Designing a minibinder for a Streptomyces diphosphohydrolase domain protein

How does a small protein grip a surface where oily side chains sit among charges? This largely helical site mixes aromatic rings and small nonpolar residues with acidic and basic ones. Covering nonpolar surface is generally favorable, but taking water away from a charge is costly unless a polar partner replaces it.

The target is a dATP/dGTP diphosphohydrolase N-terminal domain-containing protein from Streptomyces, possibly shown here as a single domain: MTEAKTTKRPARKAAPVTTILTNVKSTHRTVADKQMPIGGGLNPVKAQRYFAEEADRWAFIKVSRDKAGMPGWDAELLEQLYYALASTDDPETAKFHLENVAAYAVAAIEQLDREAR

The starting design is a 90-residue minibinder: SVRERFRRWFRRNRPRIRRAVDRAIRKGQTEFADLFLYHVERLANFPGRRFDAAARHVRKRLEHLLEKYPDADPELRELAAEVIEILADA

Co-folded model of the target and the binder:
Amino acid sequence: MTEAKTTKRPARKAAPVTTILTNVKSTHRTVADKQMPIGGGLNPVKAQRYFAEEADRWAFIKVSRDKAGMPGWDAELLEQLYYALASTDDPETAKFHLENVAAYAVAAIEQLDREAR
Amino acid sequence: SVRERFRRWFRRNRPRIRRAVDRAIRKGQTEFADLFLYHVERLANFPGRRFDAAARHVRKRLEHLLEKYPDADPELRELAAEVIEILADA
């Protein structure tokens, strides 16, 4: 006498972005109660000009690399990070650029995961 | 909207932009030309919900380019000034 049918199996898996954001959220919890300005150091206003100039340089490098067919996440991230640091007196602009940094970091992690397969 | 006015301006002025960018590059003014084109092309494709923040950013960058390069190609400088004026309401 034969018998036994079996089989329920889970079919779902989280999207790669969801897994990455879960790990980011875990790391954020380790610093979530810290309070500090976006611009540290003795003279954050004076440093803004240097950060804006550095950001412009990385924007130009990005354009040059795109023309040569050699894009990379480094120029994307550095441009946005430096623009955020150049905007310490403008919270909405700083937030805009930090949101870009976060989004680009997630995309870069996705790229690293693809390359490891 | 500021976004619609800018995108209309960008479409109407593509020939002027191309000519001015190409001329500026031939004069060795590559940074001004490349950064101008980069910012305006990127803004023209920016999603509506983030457009105003992106536009305020672009206006600041174009103002900086005009200050940094007072002797750059006159037509390219005029195009940058036109964009700055359109984006003033963002």
């Amino acid at each position: 006498m034969t018998e036994a049918k079996t089989t329920k199996r889970p079919a779902r898996k989280a999207a790669p972005v969801t897994t990455i954001l879960t790990n980011v959220k875990s790391t954020h919890r380790t610093v979530a109660d810290k309070q500090m300005p976006i611009g540290g150091g003795l003279n954050p206003v004076k440093a803004q000009r240097y950060f804006a100039e550095e950001a412009d340089r990385w924007a130009f490098i990005k354009v040059s690399r795109d023309k040569a067919g050699m894009p990379g996440w480094d120029a994307e991230l550095l441009e946005q990070l430096y623009y955020a640091l150049a905007s310490t007196d403008d919270p909405e602009t700083a937030k805009f650029h930090l949101e870009n940094v976060a989004a680009y970091a997630v995309a870069a992690i996705e790229q690293l995961d693809r390359e490891a397969r | 909207s500021v976004r619609e006015r800018f995108r209309r301006w960008f479409r109407r002025n593509r020939p002027r932009i191309r000519r001015a960018v190409d001329r500026a590059i031939r004069k060795g003014q590559t940074e001004f030309a490349d950064l101008f084109l980069y910012h305006v092309e990127r803004l023209a494709n920016f999603p509506g919900r983030r457009f105003d923040a992106a536009a305020r950013h672009v206006r600041k960058r174009l103002e900086h380019l005009l200050e940094k390069y007072p002797d750059a190609d006159p037509e390219l400088r005029e195009l940058a000034a036109e964009v700055i004026e359109i984006l003033a309401d963002a």

Every structure and outcome here comes from computation, with nothing measured. Each round makes replacements in the incumbent, the best design so far.

1. What happens when the binder's second helix swaps an aspartate and a tyrosine, D34Y+Y38D? Result: predicted binding is weaker, and the starting design stays. Binder Tyr34 rests against target Phe60, Val63 and Lys67 but lacks the aspartate's salt bridge to Lys67. Binder Asp38 pairs with target Lys62, yet puts a negative charge near Glu79, formerly the tyrosine's hydrogen-bond partner. Either replacement could be costly.

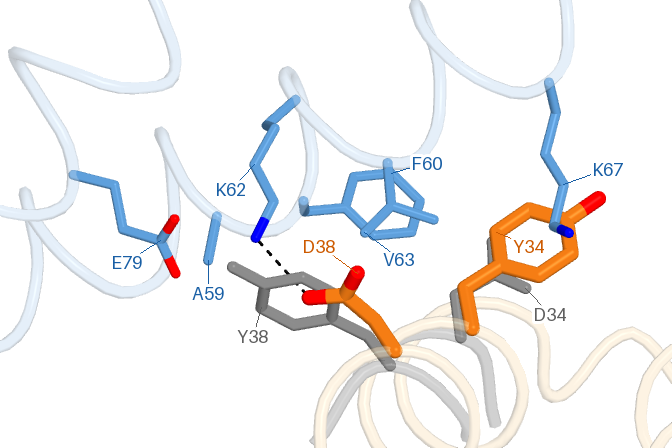
Y38D and D34Y, with old side chains in gray, new ones in orange and target residues, including Phe60, Lys62, Lys67 and Glu79, in blue. These views use one predicted model apiece and draw its polar contacts as dashes; the text follows the consensus of the predictions, so the two can differ.

2. How does the more hydrophobic combination E31Y+L35F+R50L fare? Result: it weakens predicted binding. On helix 2, binder Tyr31 still meets target Phe60, while Phe35 leaves Ala59 and Phe60 for Asp56. On helix 3, binder Leu50 keeps contact with target Phe96 but cannot make arginine's hydrogen bonds to that residue's backbone and to Asn100. These losses may outweigh the added nonpolar surface.

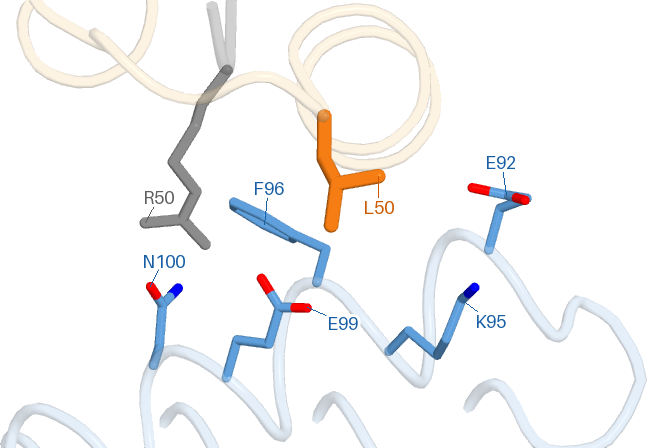
R50L beside target Phe96, Glu99 and Asn100.

3. What do two phenylalanines and a charge reversal, E31F+L37F+D52R, bring? Result: predicted binding is much stronger, and all three enter the incumbent. Binder Glu31 lay against target Phe60, whereas Phe31 also covers Asp56, and binder His39 now reaches target Tyr83. A ring plausibly suits this aromatic and acidic patch better than a carboxylate. Binder positions 37 and 52 make no lasting contact in this model, so Phe31 is the likeliest contributor, though it is not tested alone.

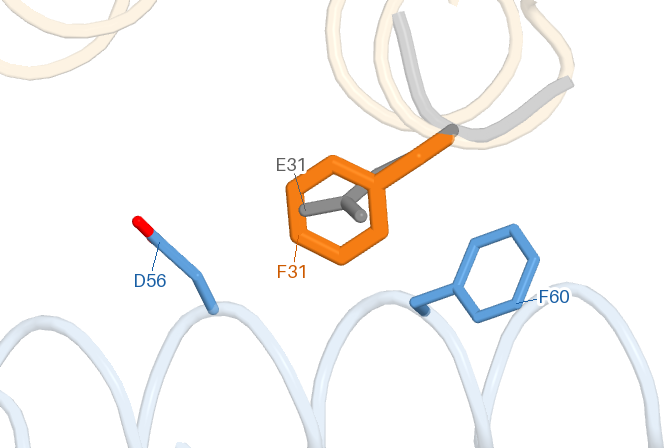
E31F with target Asp56 and Phe60.

4. What follows from placing new charges on helix 2 with T30D+Y38K? Result: weaker predicted binding. Binder Asp30 touches target Phe60 as threonine did. Binder Lys38 turns the hydrogen bond with target Glu79 into a salt bridge and keeps Ala59 and Val63, but loses contact with Lys62. A flexible, charged chain may fill this partly nonpolar spot less well than a ring.

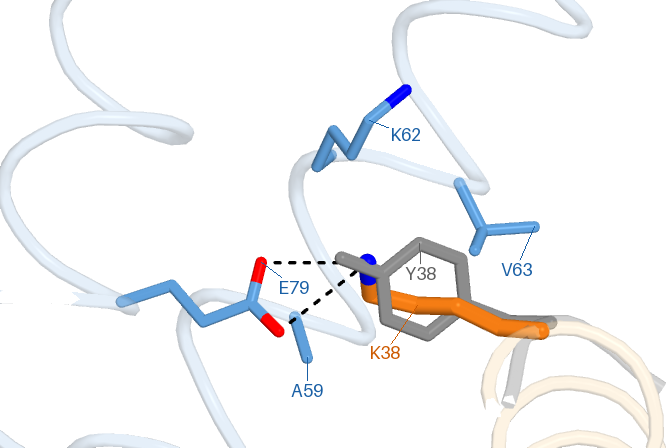
Y38K among target Ala59, Lys62, Val63 and Glu79.

5. How does arginine at that position do, within T30D+D34V+Y38R? Result: binding is predicted to be weaker than the incumbent's. Binder Arg38 forms salt bridges with target Glu76 and Glu79 but gives up Lys62 and Val63. Binder Val34 retains its nonpolar contacts while losing the charge pair with target Lys67. Added salt bridges do not guarantee a gain when other contacts go.

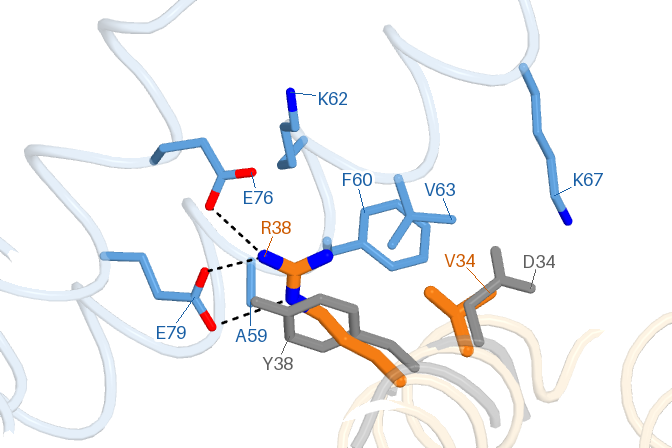
Y38R and D34V near target Val63, Lys67, Glu76 and Glu79.

6. What is the effect of T30N+F31M+R56L, spanning helices 2 and 3? Result: predicted binding weakens. Binder Asn30 and Met31 both stay on target Phe60, but methionine lacks the ring's contact with Asp56. Binder Arg56 had a salt bridge to target Asp90, and leucine finds no lasting partner. Both losses are plausible causes.

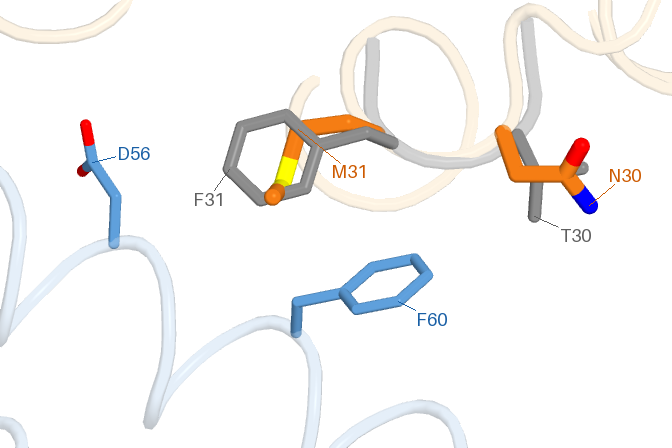
F31M and T30N beside target Asp56 and Phe60.

7. What if a charge reversal on helix 1 accompanies the lysine, R18E+Y38K? Result: the pair gives weaker predicted binding. Binder position 18 has no persistent target contact with either charge. Binder Lys38 again pairs with target Glu79 and loses Lys62. Together with round 4, this suggests that lysine is a poor substitute for tyrosine here.

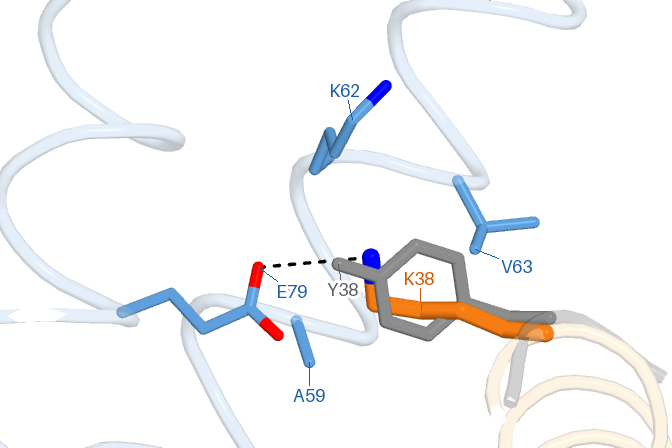
Y38K with target Ala59, Lys62, Val63 and Glu79.

8. Where does T30D+E82R leave the design? Result: predicted binding is about the same, and the incumbent stays. Binder Asp30 preserves the contact with target Phe60, while binder position 82, on helix 4, engages the target neither before nor after. Aspartate thus seems tolerable at 30, which points to the other replacements in rounds 4 and 5.

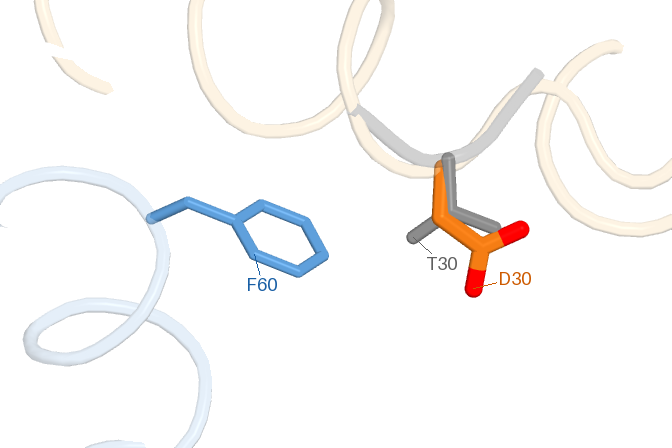
T30D next to target Phe60.

9. What comes of introducing two leucines, I25L+D34L? Result: predicted binding is weaker. Binder Ile25, on helix 1, only grazed target Lys67, and leucine loses that contact. Binder Leu34 lies against target Val63 and Lys67, but the aspartate's salt bridge and Phe60 contact are gone. As in rounds 1 and 5, removing Asp34 accompanies a decline, suggesting that its charge is useful.

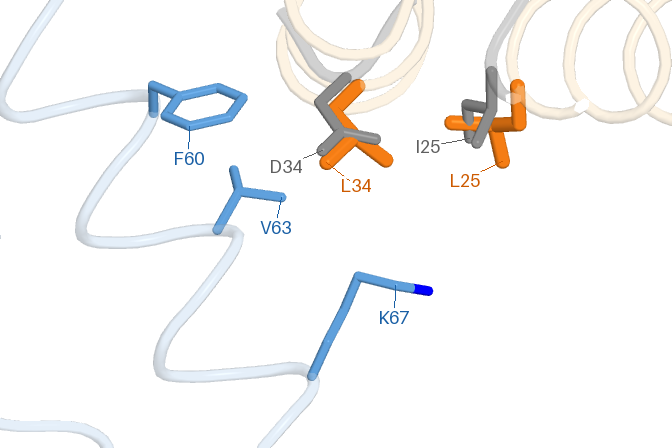
D34L and I25L with target Phe60, Val63 and Lys67.

10. How does helix 3 respond to R50Y+K60E? Result: predicted binding is essentially unchanged, and neither replacement is kept. Binder Tyr50 lies against target Phe96 and Glu99 and hydrogen-bonds to the latter, in place of arginine's wider polar network. Binder Glu60 sets a like charge beside target Asp90, where lysine made a salt bridge. The contacts do not explain why this costs so little.

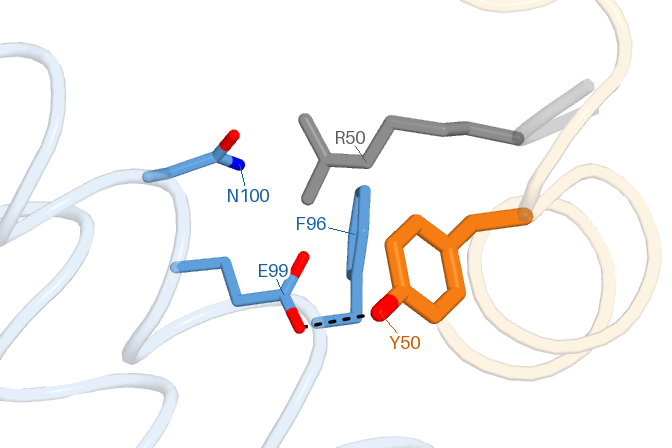
R50Y beside target Phe96, Glu99 and Asn100.

11. What does L35E+R56H do to the interface? Result: predicted binding is much weaker. The binder can no longer be placed reliably, so only the old contacts offer clues. Binder Leu35 nestled against target Asp56, Ala59 and Phe60, where glutamate would probably be partly buried beside another acid. Losing the salt bridge from binder Arg56 to target Asp90 may add to the cost.

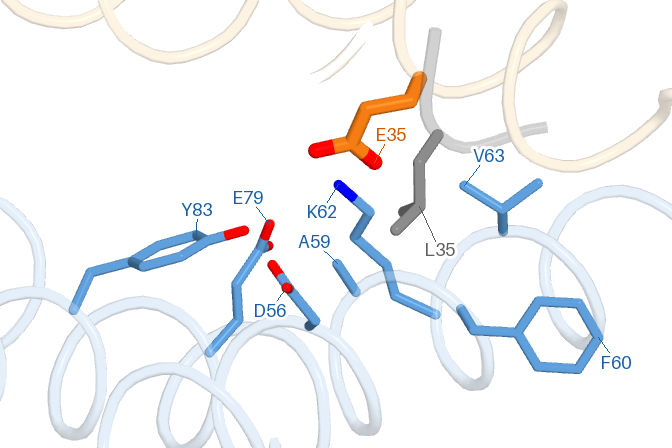
L35E and the target surface around Asp56, Ala59 and Phe60.

12. What happens when two rings are removed by Y38G+H64Q? Result: far weaker predicted binding, with no dependable model of the complex. Binder Tyr38 spanned target Ala59, Lys62, Val63 and Glu79, whereas binder His64 merely brushed target Asp56. Glycine is the likelier cause, since it offers no side chain and tends to destabilize helices.

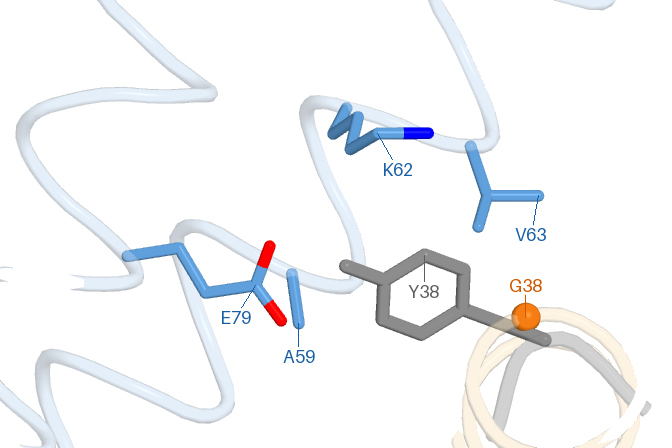
Y38G with target Ala59, Lys62, Val63 and Glu79.

13. What if the tyrosine moves one turn along helix 2, through Y38A+R42Y? Result: the move makes predicted binding weaker. Binder Ala38 retains only a faint contact with target Val63. Binder Tyr42 loses arginine's hydrogen bond to target Tyr104 and just skims Phe96 and Asn100. The new ring apparently does not make up for the surface left uncovered.

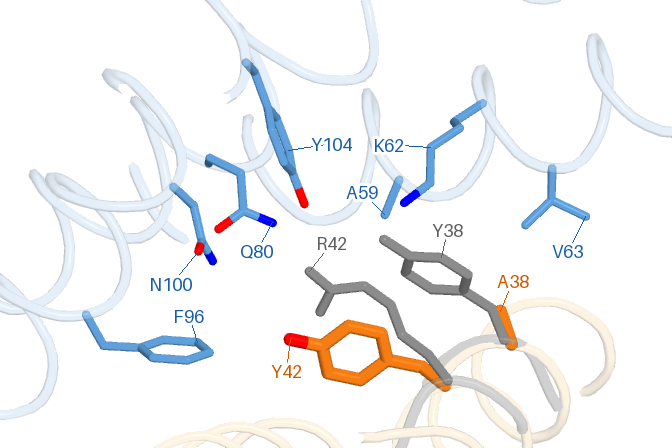
Y38A and R42Y among target Val63, Phe96, Asn100 and Tyr104.

14. How does F31Q+L35E+R61K compare with the incumbent? Result: its predicted binding is much weaker, and its placement is uncertain. All three original binder residues contacted target Asp56, with Phe31 and Leu35 also covering target Phe60 and Arg61 supplying a salt bridge. Lysine keeps that positive charge, but the other replacements make a nonpolar patch polar. Glu35, shared with round 11, is a reasonable suspect.

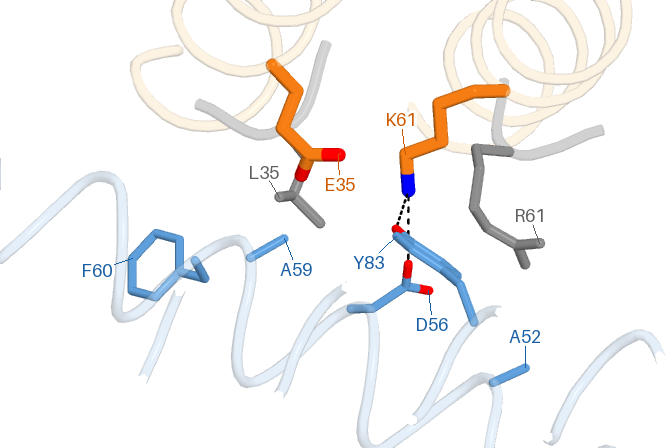
R61K and L35E near target Asp56, Ala59, Phe60 and Tyr83.

15. What about polar side chains without charge, L35N+A54S? Result: predicted binding weakens greatly, leaving no trustworthy bound arrangement. Binder Leu35 faced target Asp56, Ala59 and Phe60, and binder Ala54 sat against target Phe96. Both spots plausibly favor nonpolar groups. If position 35 is responsible, its sensitivity extends beyond charge repulsion.

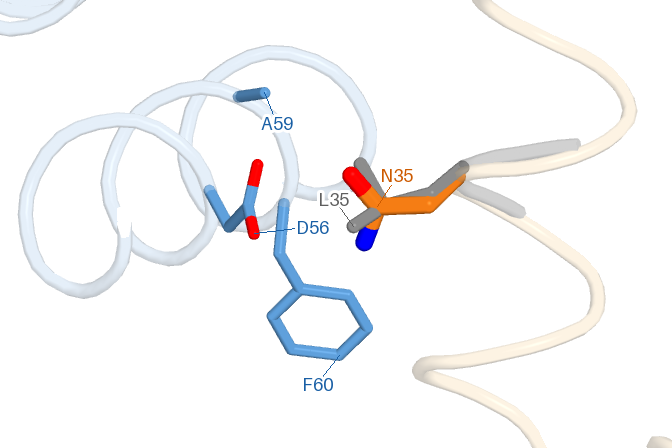
L35N beside target Asp56, Ala59 and Phe60.

16. What does a leucine on each contacting helix, Y38L+A53L, produce? Result: predicted binding holds about level, so the incumbent remains. Binder Leu38 keeps target Ala59 and Val63 but loses Lys62 and Glu79. Binder Arg42 leaves target Tyr104 to pair with Glu79, and binder Leu53 reaches target Glu92 as well as Phe96. Tyrosine is therefore replaceable in this setting, perhaps because nonpolar bulk remains and other contacts compensate.

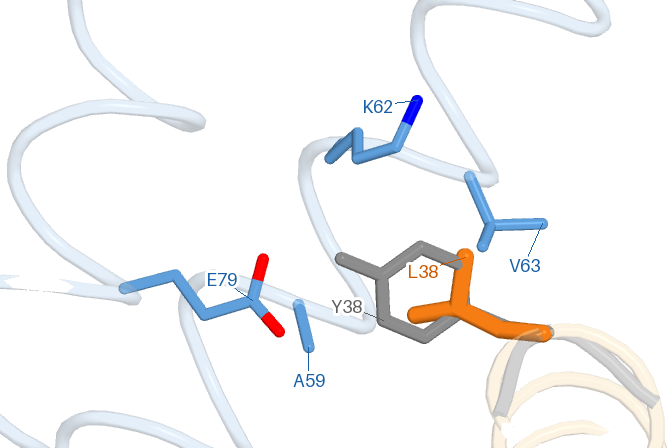
Y38L among target Ala59, Lys62, Val63 and Glu79.

17. What is the outcome of H39F+F46M, on helix 2 and the following loop? Result: binding is predicted to be much stronger, and both replacements join the incumbent. Binder Met46 rests on target Phe96 as phenylalanine did. Binder His39 lay against target Tyr83, while Phe39 only brushes Tyr83 and Asp56, and binder His64 gains contact with target Glu53. These modest shifts do not explain so large a gain. Better packing within the binder is one possibility.

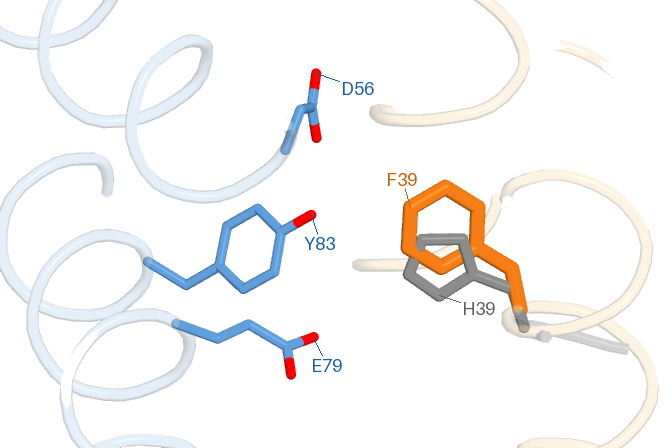
H39F with target Asp56, Glu79 and Tyr83.

18. How does this incumbent take L35M+F39L+R61H? Result: predicted binding becomes much weaker, and the replacements are dropped. Binder Met35 keeps target Ala59 but loses Asp56 and Phe60, and binder Leu39 makes no lasting contact. Binder His61 hydrogen-bonds to target Tyr83 but lacks arginine's salt bridge to Asp56. Binder Thr30 and Asp34 also come off target Phe60, suggesting that the whole patch loosens.

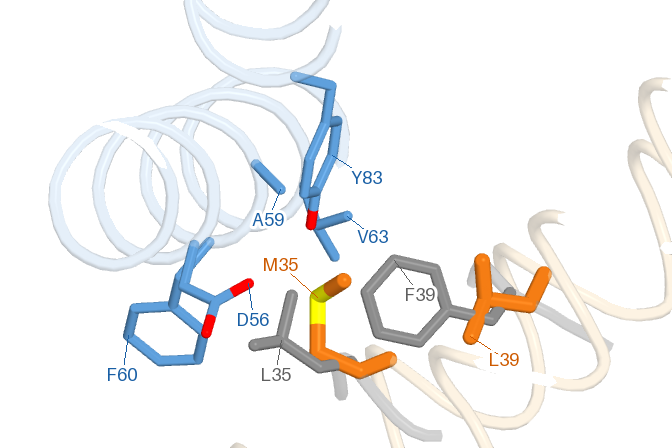
L35M and F39L near target Asp56, Ala59, Phe60 and Tyr83.

The best design is the incumbent from round 17, carrying E31F+L37F+H39F+F46M+D52R. Its predicted binding is much stronger than the starting design's, and its interface is modelled with confidence.

Its sequence is: SVRERFRRWFRRNRPRIRRAVDRAIRKGQTFFADLFFYFVERLANMPGRRFRAAARHVRKRLEHLLEKYPDADPELRELAAEVIEILADA

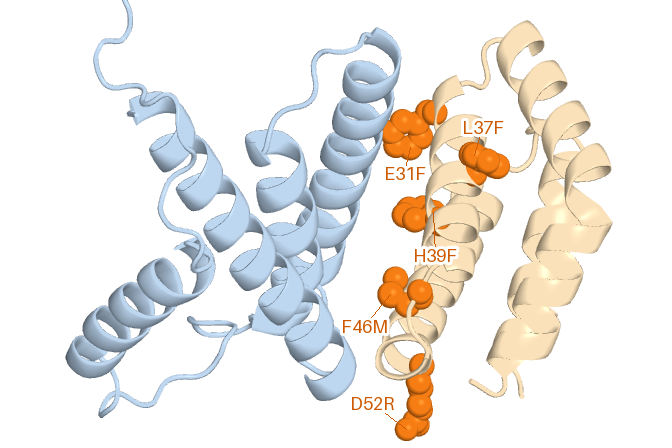
The final complex, with the target in pale blue, the binder in pale orange and side chains that differ from the start as orange spheres.

The predictions favor a binder that covers the target's nonpolar patches and pairs the charges around them. On binder helix 2, that means an aromatic ring at 31 and leucine at 35 over target Asp56 and Phe60, with aspartate at 34 facing target Lys67. Binder position 38 suits a bulky, uncharged side chain against target Ala59 and Val63: tyrosine, which also bonds to Glu79, or leucine when accompanied by A53L. Binder Phe39 and Met46 are favored as a pair, their separate contributions unknown.

On helix 3, the favored model surrounds target Phe96 with binder Arg50, Ala53 and Ala54, sets binder His57 against target Tyr83 and His97, and pairs binder Arg61 with target Asp56. Binder Arg52, Arg56 and Lys60 offer positive charge to the patch formed by target Asp90 and Glu92. Binder positions 30, 50 and 60 appear to allow some variation.

The predictions disfavor designs that put a polar residue at binder position 35, make 38 tiny or charged, remove the acid at 34, or disturb several contacts around target Asp56 and Phe60 at once. Because every round combines replacements, these preferences remain inferences from patterns across the designs.